# Recognizing an acidic, partly nonpolar surface with a nanobody

A surface that mixes carboxylates with exposed hydrocarbon poses two problems for a binder. The charged groups need partners to replace the water they give up, while the nonpolar groups need a closely fitting cover. A mostly helical site on the target, a DUF3791 domain-containing protein from Prevotellaceae, presented both.

Target sequence: MDLTHNIIEYVNCCVGAFANRFKLTLAQSYAYLRRFKGIDFLIDCYAAEHTLSIEDVVEDIMLLCQKNGGRVGC

Starting nanobody: QLQLVESGGGLVQAGGSMRLSCAASGFTDDDRIGWHRQAPGKQRELVAKIRAGKTTYDDSVKGRFTISRDNTKNTVYLQMNSLKVEDTAVYYCAAIVLEPDDSRDYWGQGTQVTVSS

Folding the sequences together gives this model.
């Protein structure tokens, strides 16, 4: 299984965890995270982020998206 | 561009103590900083992490290792006590930077810690 496949699965897992944490649908979570650069963050920081608990990762993407104008978690 | 430089590694007897330093060109309060280690033939693993004063440790080092941050020196420390031969590894500092258009992880080059019996 190549690295690109692992990153895709990881992103999907994080989108789901974010949706669950903030009571969003998967579609809402994906659209939000794409709009406010949460998806880009997960890809760009995969090396460090995938070593963290899912709870830590959800906190990181919440904060990153807020820095880009997102309101989820405020 | 964030630069991380680890220092403080070396040779120590089991039961001894050692402090690692990770000097940075700059940190913000939102940065997540951690120490990872990689033993010969093993995968790199997270040891400890800190953000905004909140710390988390791998179970294998709880009660023995302490991560701390000195914001005036842009430096993060790993105090390692009661060292075991199993702690022998290259230790890496890593930072996750939360910036709107420049989010990325940064890694130092590593410092060797060798624990002898």
């Amino acid at each position: 299984m190549d690295l690109t496949h692992n990153i895709i699965e990881y992103v999907n897992c994080c989108v789901g965890a974010f949706a669950n944490r903030f009571k969003l649908t998967l579609a809402q979570s994906y659209a939000y995270l794409r709009r406010f650069k949460g998806i880009d963050f997960l890809i760009d920081c995969y090396a460090a982020e995938h070593t963290l608990s899912i709870e830590d990762v959800v906190e990181d993407i919440m904060l990153l998206c807020q820095k880009n104008g997102g309101r989820v978690g405020c | 561009q964030l630069q991380l430089v680890e220092s403080g590694g070396g040779l120590v007897q089991a039961g001894g103590s050692m402090r690692l330093s990770c000097a940075a060109s700059g940190f913000t309060d939102d940065d997540r900083i951690g120490w990872h280690r990689q033993a010969p033939g093993k995968q790199r693993e997270l040891v400890a992490k800190i953000r905004a004063g909140k710390t988390t440790y791998d179970d294998s080092v709880k009660g023995r290792f302490t991560i701390s941050r000195d914001n005036t020196k842009n430096t993060v420390y790993l105090q390692m006590n009661s060292l075991k031969v199993e702690d022998t590894a290259v230790y890496y500092c890593a930072a996750i930077v939360l910036e709107p258009d420049d989010s990325r992880d940064y890694w130092g080059q590593g410092t060797q810690v060798t624990v002898s019996s």

All structures and outcomes described here were predicted by computation, and none was measured. Numbering runs sequentially along each chain rather than following an antibody scheme.

At the start, binder R32, K49 and R51 formed salt bridges within the target's acidic cluster of D56, E59 and D60, and binder D30 paired with target K67. The binder's CDR3 loop covered target F41, C45, A48 and L63. Each variant was made from, and compared with, the best design so far, called the baseline.

## 1. V97P and L98I

With V97P and L98I in CDR3, computed binding went down. Proline, like valine, only grazed target F41. Isoleucine kept leucine's contacts with target F41 and L63, added D60 and L64, and met K67 through a backbone hydrogen bond instead of packing. Nearby loop contacts also shifted, suggesting a less favorable CDR3 arrangement.

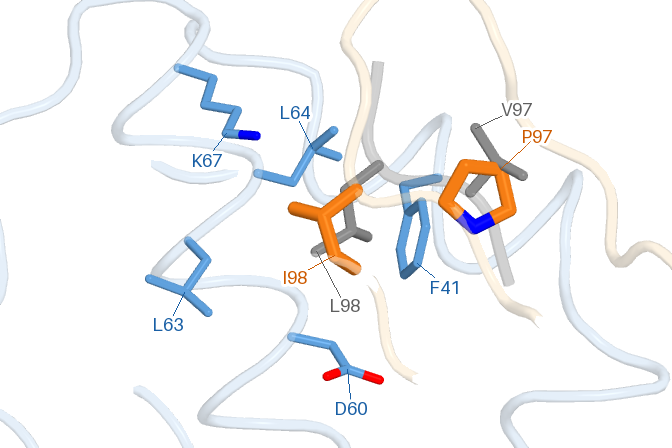
L98I and V97P near target F41, L63 and K67, with old side chains gray, new ones orange and target residues blue. Throughout, dashed lines are the polar contacts of just the one model drawn; the text counts only contacts that most of the models share.

## 2. D30Y and P100S

D30Y in CDR1 and P100S in CDR3 sent computed binding sharply down. Both original residues had rested against target K67. Serine formed hydrogen bonds with target K67 and N68, but tyrosine gave up the aspartate's salt bridge and found no steady partner. Binder R32 also lost its bridge to target D56, so poorer charge pairing may have contributed.

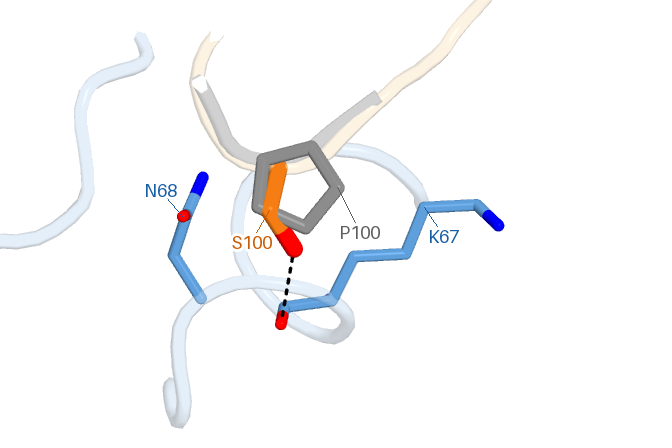
P100S beside target K67 and N68.

## 3. P100N, D101L and R104Y

The CDR3 changes P100N, D101L and R104Y brought computed binding far down. Proline had lain against target K67, aspartate had paired with target K37, and arginine had brushed target C45. The variant could not be placed reliably on the target, leaving its contacts unknown.

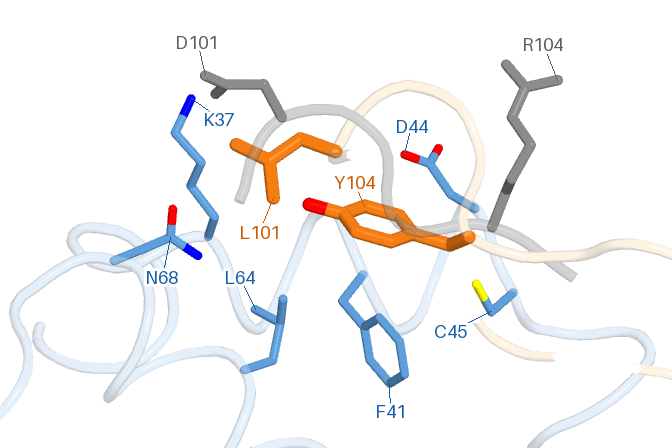
R104Y and D101L with target K37, F41 and C45.

## 4. D30Y, E99F and R104M

When D30Y was combined with E99F and R104M, computed binding again dropped steeply. Three charged side chains became largely nonpolar, and no dependable binding geometry emerged. Binder E99 and R104 had been marginal contacts, whereas D30 had paired with target K67, making that lost bridge a plausible but unproven cause.

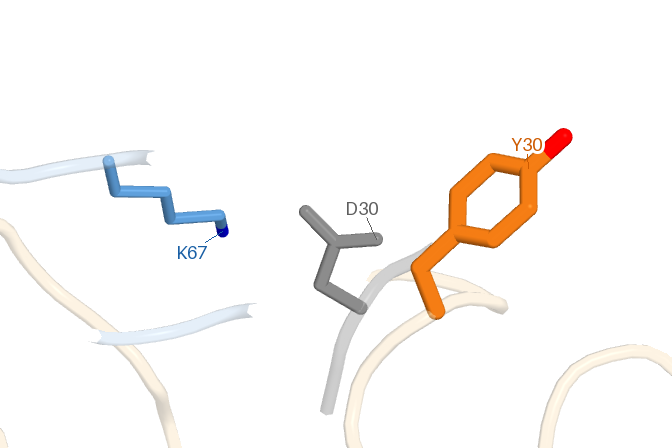
D30Y next to target K67.

## 5. E99R and D105A

Computed binding went down with E99R and D105A in CDR3. Binder position 99 remained peripheral. D105 had fitted against target C45 and A48 and hydrogen-bonded to the latter's backbone, but alanine, which lacks a polar side chain, kept only the C45 contact. Salt bridges to target D56 and K37 were lost elsewhere.

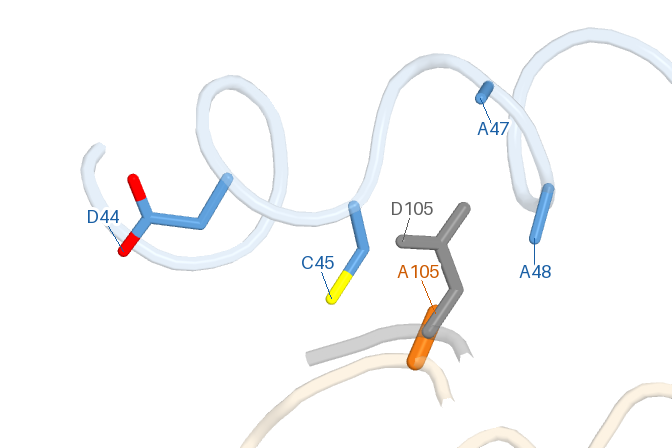
D105A with target D44, C45, A47 and A48.

## 6. T56S

The single CDR2 change T56S moved computed binding up and entered the baseline. Neither threonine nor serine, which is smaller by a methyl group, touched the target steadily, and binder D101 lost its bridge to target K37. The contacts did not explain the gain.

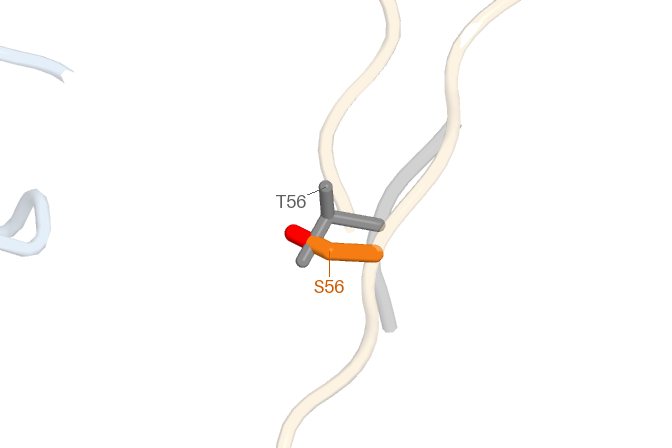
T56S, with no target residue close enough to draw.

## 7. D105G

D105G alone drove computed binding far down. Glycine lost the hydrogen bond to the target A48 backbone and only skimmed target C45. The binder framework loosened too, with H36 no longer resting on target T51, nor W107 on target A47 and A48. New contacts with target L63 and K37 did not compensate. The aspartate probably helped seat this whole edge of the interface, although glycine's flexibility may have added to the loss.

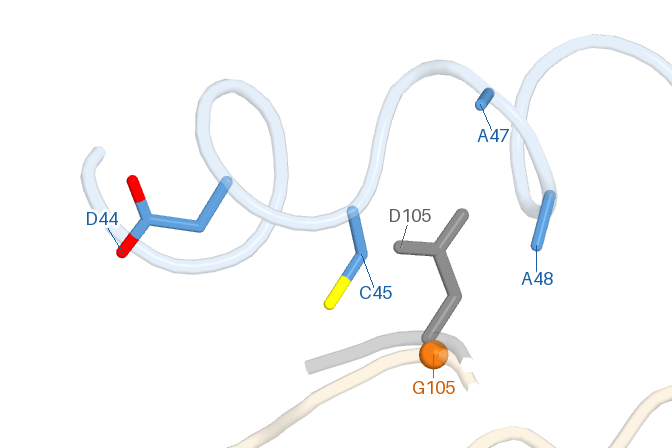
D105G beside target C45, A47 and A48.

## 8. S103P and D105A

Pairing S103P with D105A in CDR3 took computed binding down. Proline retained serine's contact with target F41 and also reached L64. Alanine, however, lost the hydrogen bond to target A48, and binder W107 slipped from target A47. The added nonpolar contact apparently could not replace the aspartate's hold.

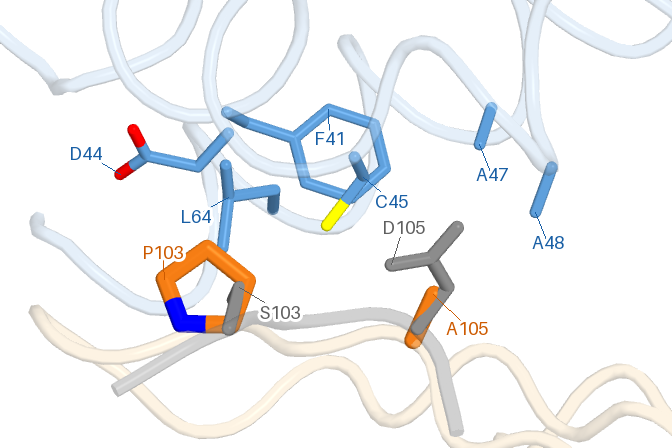
S103P and D105A with target F41, C45, A48 and L64.

## 9. R32Y and L98I

After R32Y in CDR1 and L98I in CDR3, computed binding fell. Arginine had bridged target D56, E59 and D60, whereas neutral tyrosine kept only the packing against target L52. Isoleucine again reached target D60 and L64, while binder D30 lost target K67. Removing a cation from an acidic cluster was a likely cost, though neither change was tested alone.

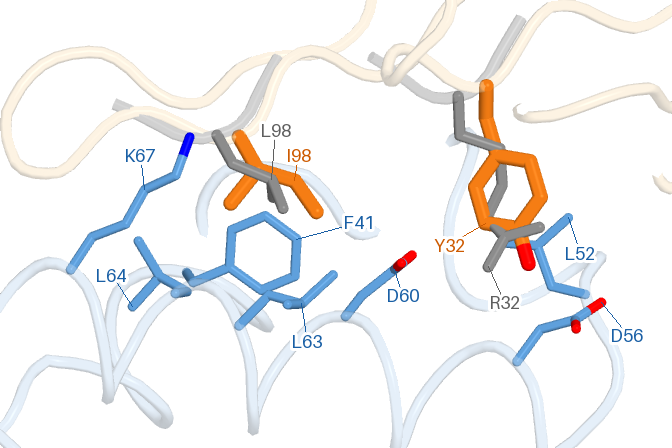
L98I and R32Y among target F41, L52, D56, D60 and K67.

## 10. R51N and I96L

R51N in CDR2, together with I96L in CDR3, lowered computed binding greatly. Arginine had paired with target E59 and D60, and isoleucine had covered target F41, A48 and E49. Asparagine cannot form salt bridges, but without a trustworthy model of the complex the loss could not be assigned.

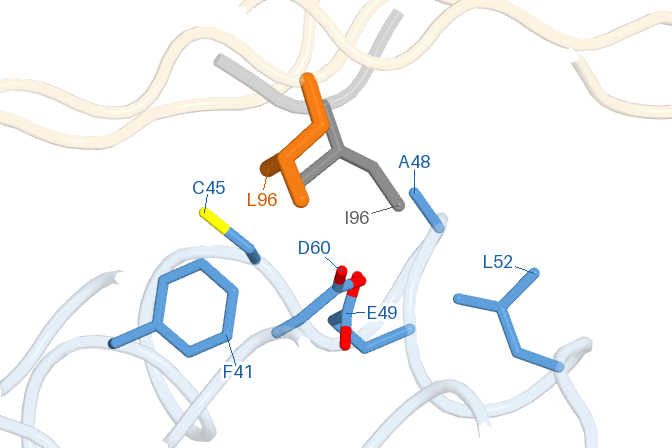
I96L near target F41, C45, A48 and E49.

## 11. I33V and E99R

Computed binding went up with I33V in CDR1 and E99R in CDR3, and both were carried forward. Binder position 33 made no steady contact before or after, and arginine, like glutamate, merely brushed target L64. Reversing that charge may have suited the acidic target at a distance, but no direct contact accounted for the gain.

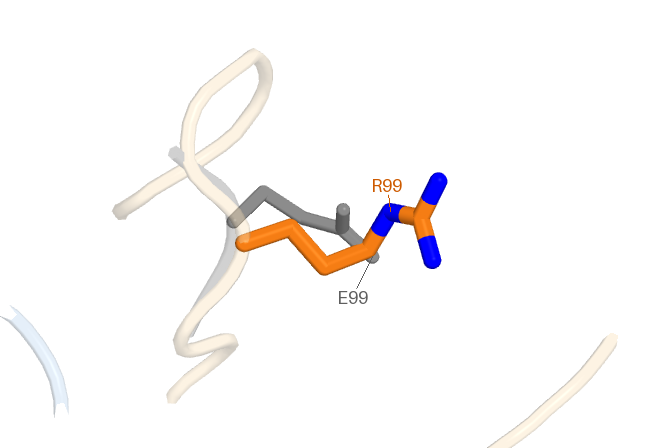
E99R, with no target residue within drawing range.

## 12. G53D and K54S

G53D and K54S in CDR2 left computed binding about level, so the baseline stood. Binder position 53 stayed clear of the target, and serine lost only lysine's glancing contact with target E59. Both positions appeared to lie outside the working interface.

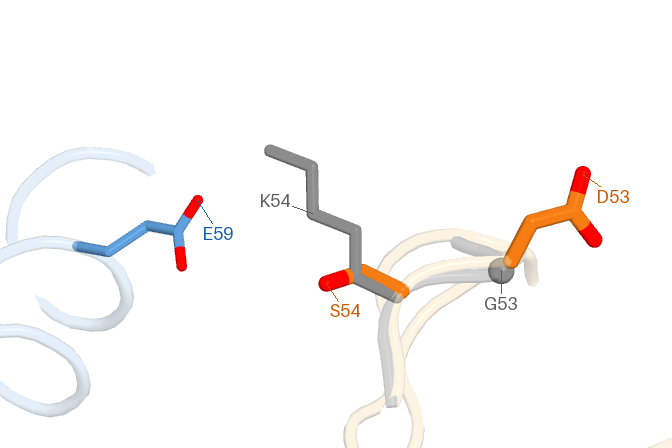
K54S and G53D near target E59.

## 13. A52G and G53D

With A52G and G53D, computed binding was essentially unchanged, and neither change was kept. These positions had no lasting target contact in either form, consistent with a tolerant stretch of CDR2.

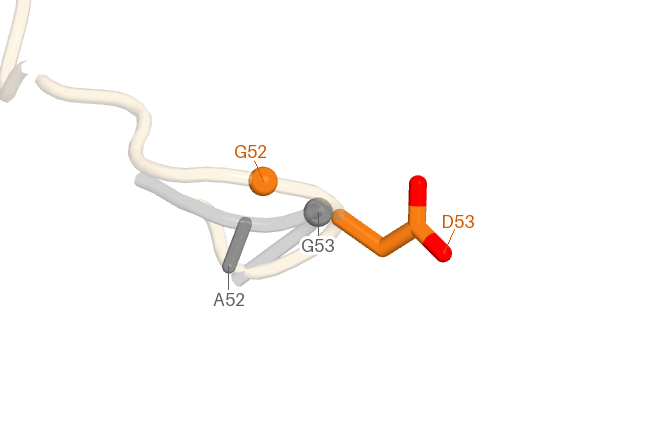
A52G and G53D, with no target residue near enough to show.

## 14. S103P, R104G and D105A

Three adjacent changes, S103P, R104G and D105A, pulled computed binding down a long way. Proline added target F41 to serine's contact with L64, and glycine, like arginine, scarcely met target C45. Alanine again forfeited the hydrogen bond to target A48, while framework packing on target T51 and A47 disappeared. The resemblance to D105G pointed to the missing aspartate.

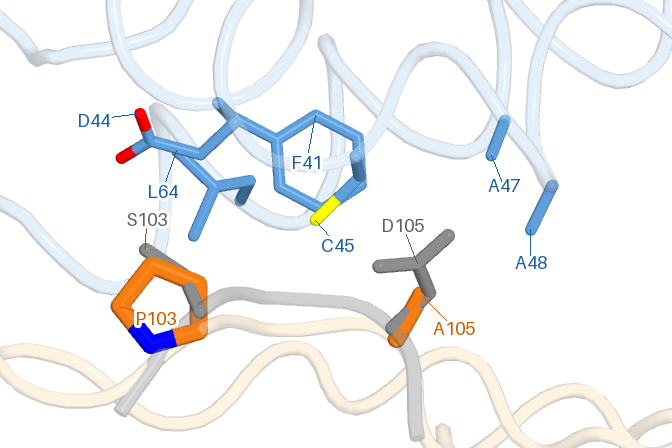
D105A and S103P beside target F41, C45, A48 and L64.

## 15. T28S, G53D and K54S

Combining T28S in CDR1 with G53D and K54S sent computed binding up, and all three joined the baseline. None of the new residues contacted the target steadily. The CDR2 pair had been neutral on the same baseline in variant 12, so T28S appeared to make the difference, at least in their company. Threonine had made no steady contact either, leaving the mechanism unexplained.

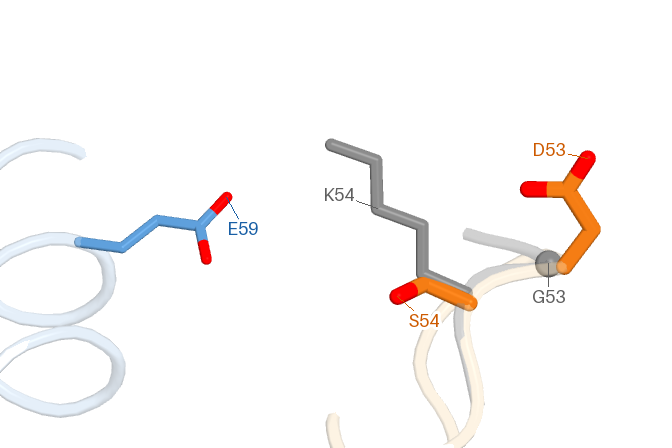
K54S and G53D shown with target E59.

## 16. R51N, I96M and L98H

Computed binding went far down with R51N, I96M and L98H. No reliable complex was predicted. The variant removed a cation from target E59 and D60 and altered both aliphatic residues over target F41, one to a more polar histidine. Either part of the site could have suffered.

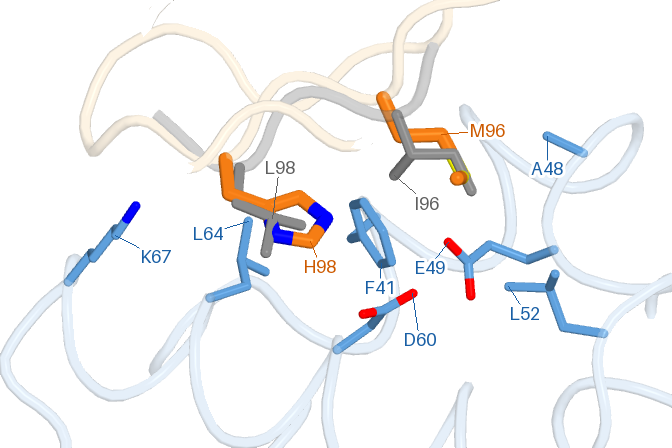
I96M and L98H with target F41, A48, E49 and K67.

## 17. I96L, D101G and R104G

With I96L, D101G and R104G in CDR3, computed binding rose, and the variant became the baseline. Leucine kept target A48 and E49 but exchanged F41 for C45, while the glycines replaced side chains with little or no contact. Better packing or a freer loop could have helped. Leucine's acceptance here also cast suspicion on R51N in variant 10.

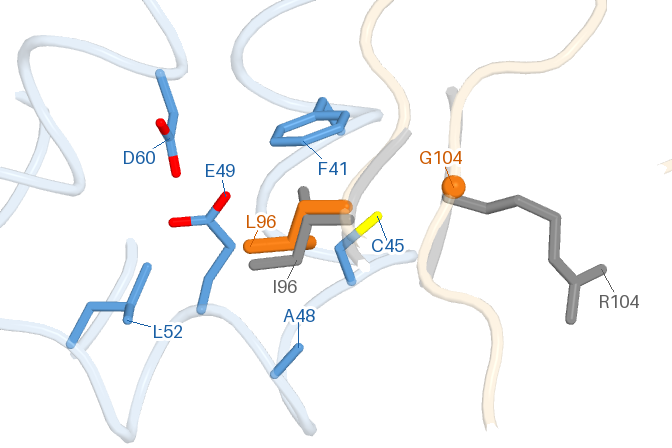
I96L and R104G near target F41, C45, A48 and E49.

## 18. R32T, R99W and D105Y

R32T, R99W and D105Y produced a large fall in computed binding. The model found no convincing placement. Binder R99 had only grazed target K67, but R32 had engaged the acidic cluster and D105 the target A48 backbone, so two likely anchors were removed at once.

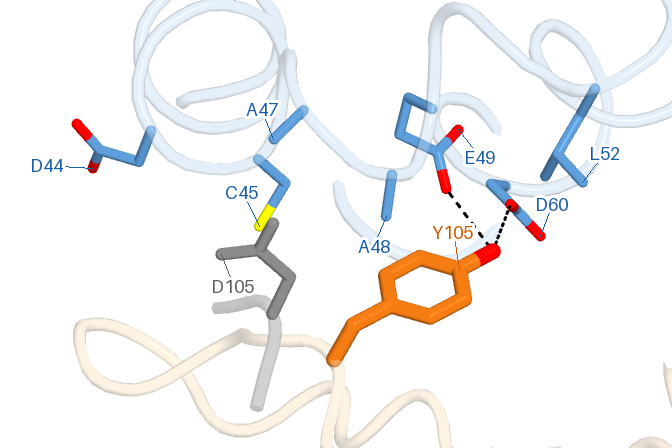
D105Y with target D44, C45, A47 and A48.

## 19. L96V and R99K

Following L96V and R99K, computed binding went steeply down. Valine touched target F41 but lost leucine's contacts with C45, A48 and E49. Lysine kept the positive charge and gave up only a faint contact with target K67. Valine's shorter reach was therefore the likelier cause, although it was not isolated.

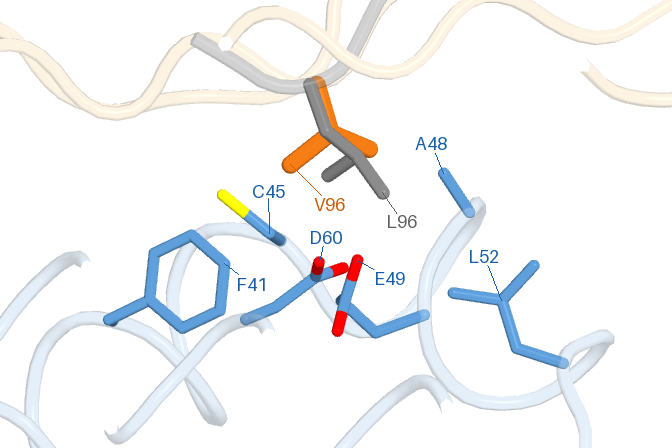
L96V beside target F41, C45, A48 and E49.

## What the target asked of a binder

Variant 17 was the best design, with computed binding far above that of the start. It carried T28S, I33V, G53D, K54S, T56S, I96L, E99R, D101G and R104G, and its interface was predicted with confidence.

Final nanobody: QLQLVESGGGLVQAGGSMRLSCAASGFSDDDRVGWHRQAPGKQRELVAKIRADSTSYDDSVKGRFTISRDNTKNTVYLQMNSLKVEDTAVYYCAALVLRPGDSGDYWGQGTQVTVSS

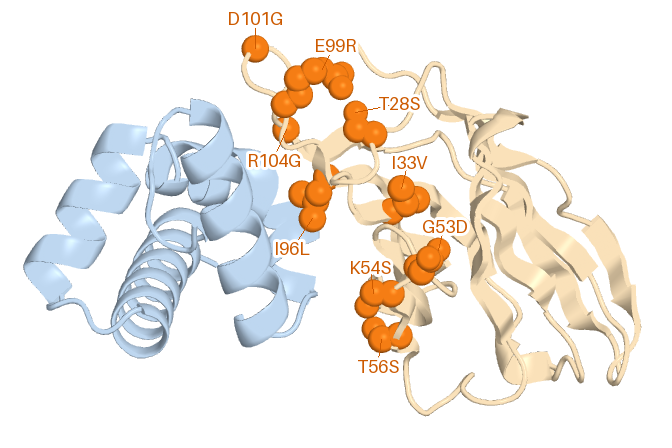
The whole final complex, with the target pale blue, the binder pale orange and side chains that differ from the start as orange spheres.

The predictions favored matched charges: cations at binder positions 32, 49 and 51 facing the target's D56, E59 and D60, and aspartate at binder position 30 facing target K67. Over the nonpolar patch, they favored binder L98 against target F41 and L63, and an aliphatic residue at binder position 96 long enough to reach target A48 and E49. Binder P100 rested on target K67, while framework H36 and L46 covered target T51 and framework W107 covered target A47 and A48. The clearest preference was for binder D105, with its hydrogen bond to the target A48 backbone.

Every variant that replaced binder D30, R32, R51, L98, P100 or D105 lowered computed binding, although only D105 was changed alone. The gains came from variants that mostly altered residues with little direct contact. The predictions thus favored adjusting the periphery while avoiding the loss of the central salt bridges, a shorter side chain at binder position 96, or the removal of binder D105.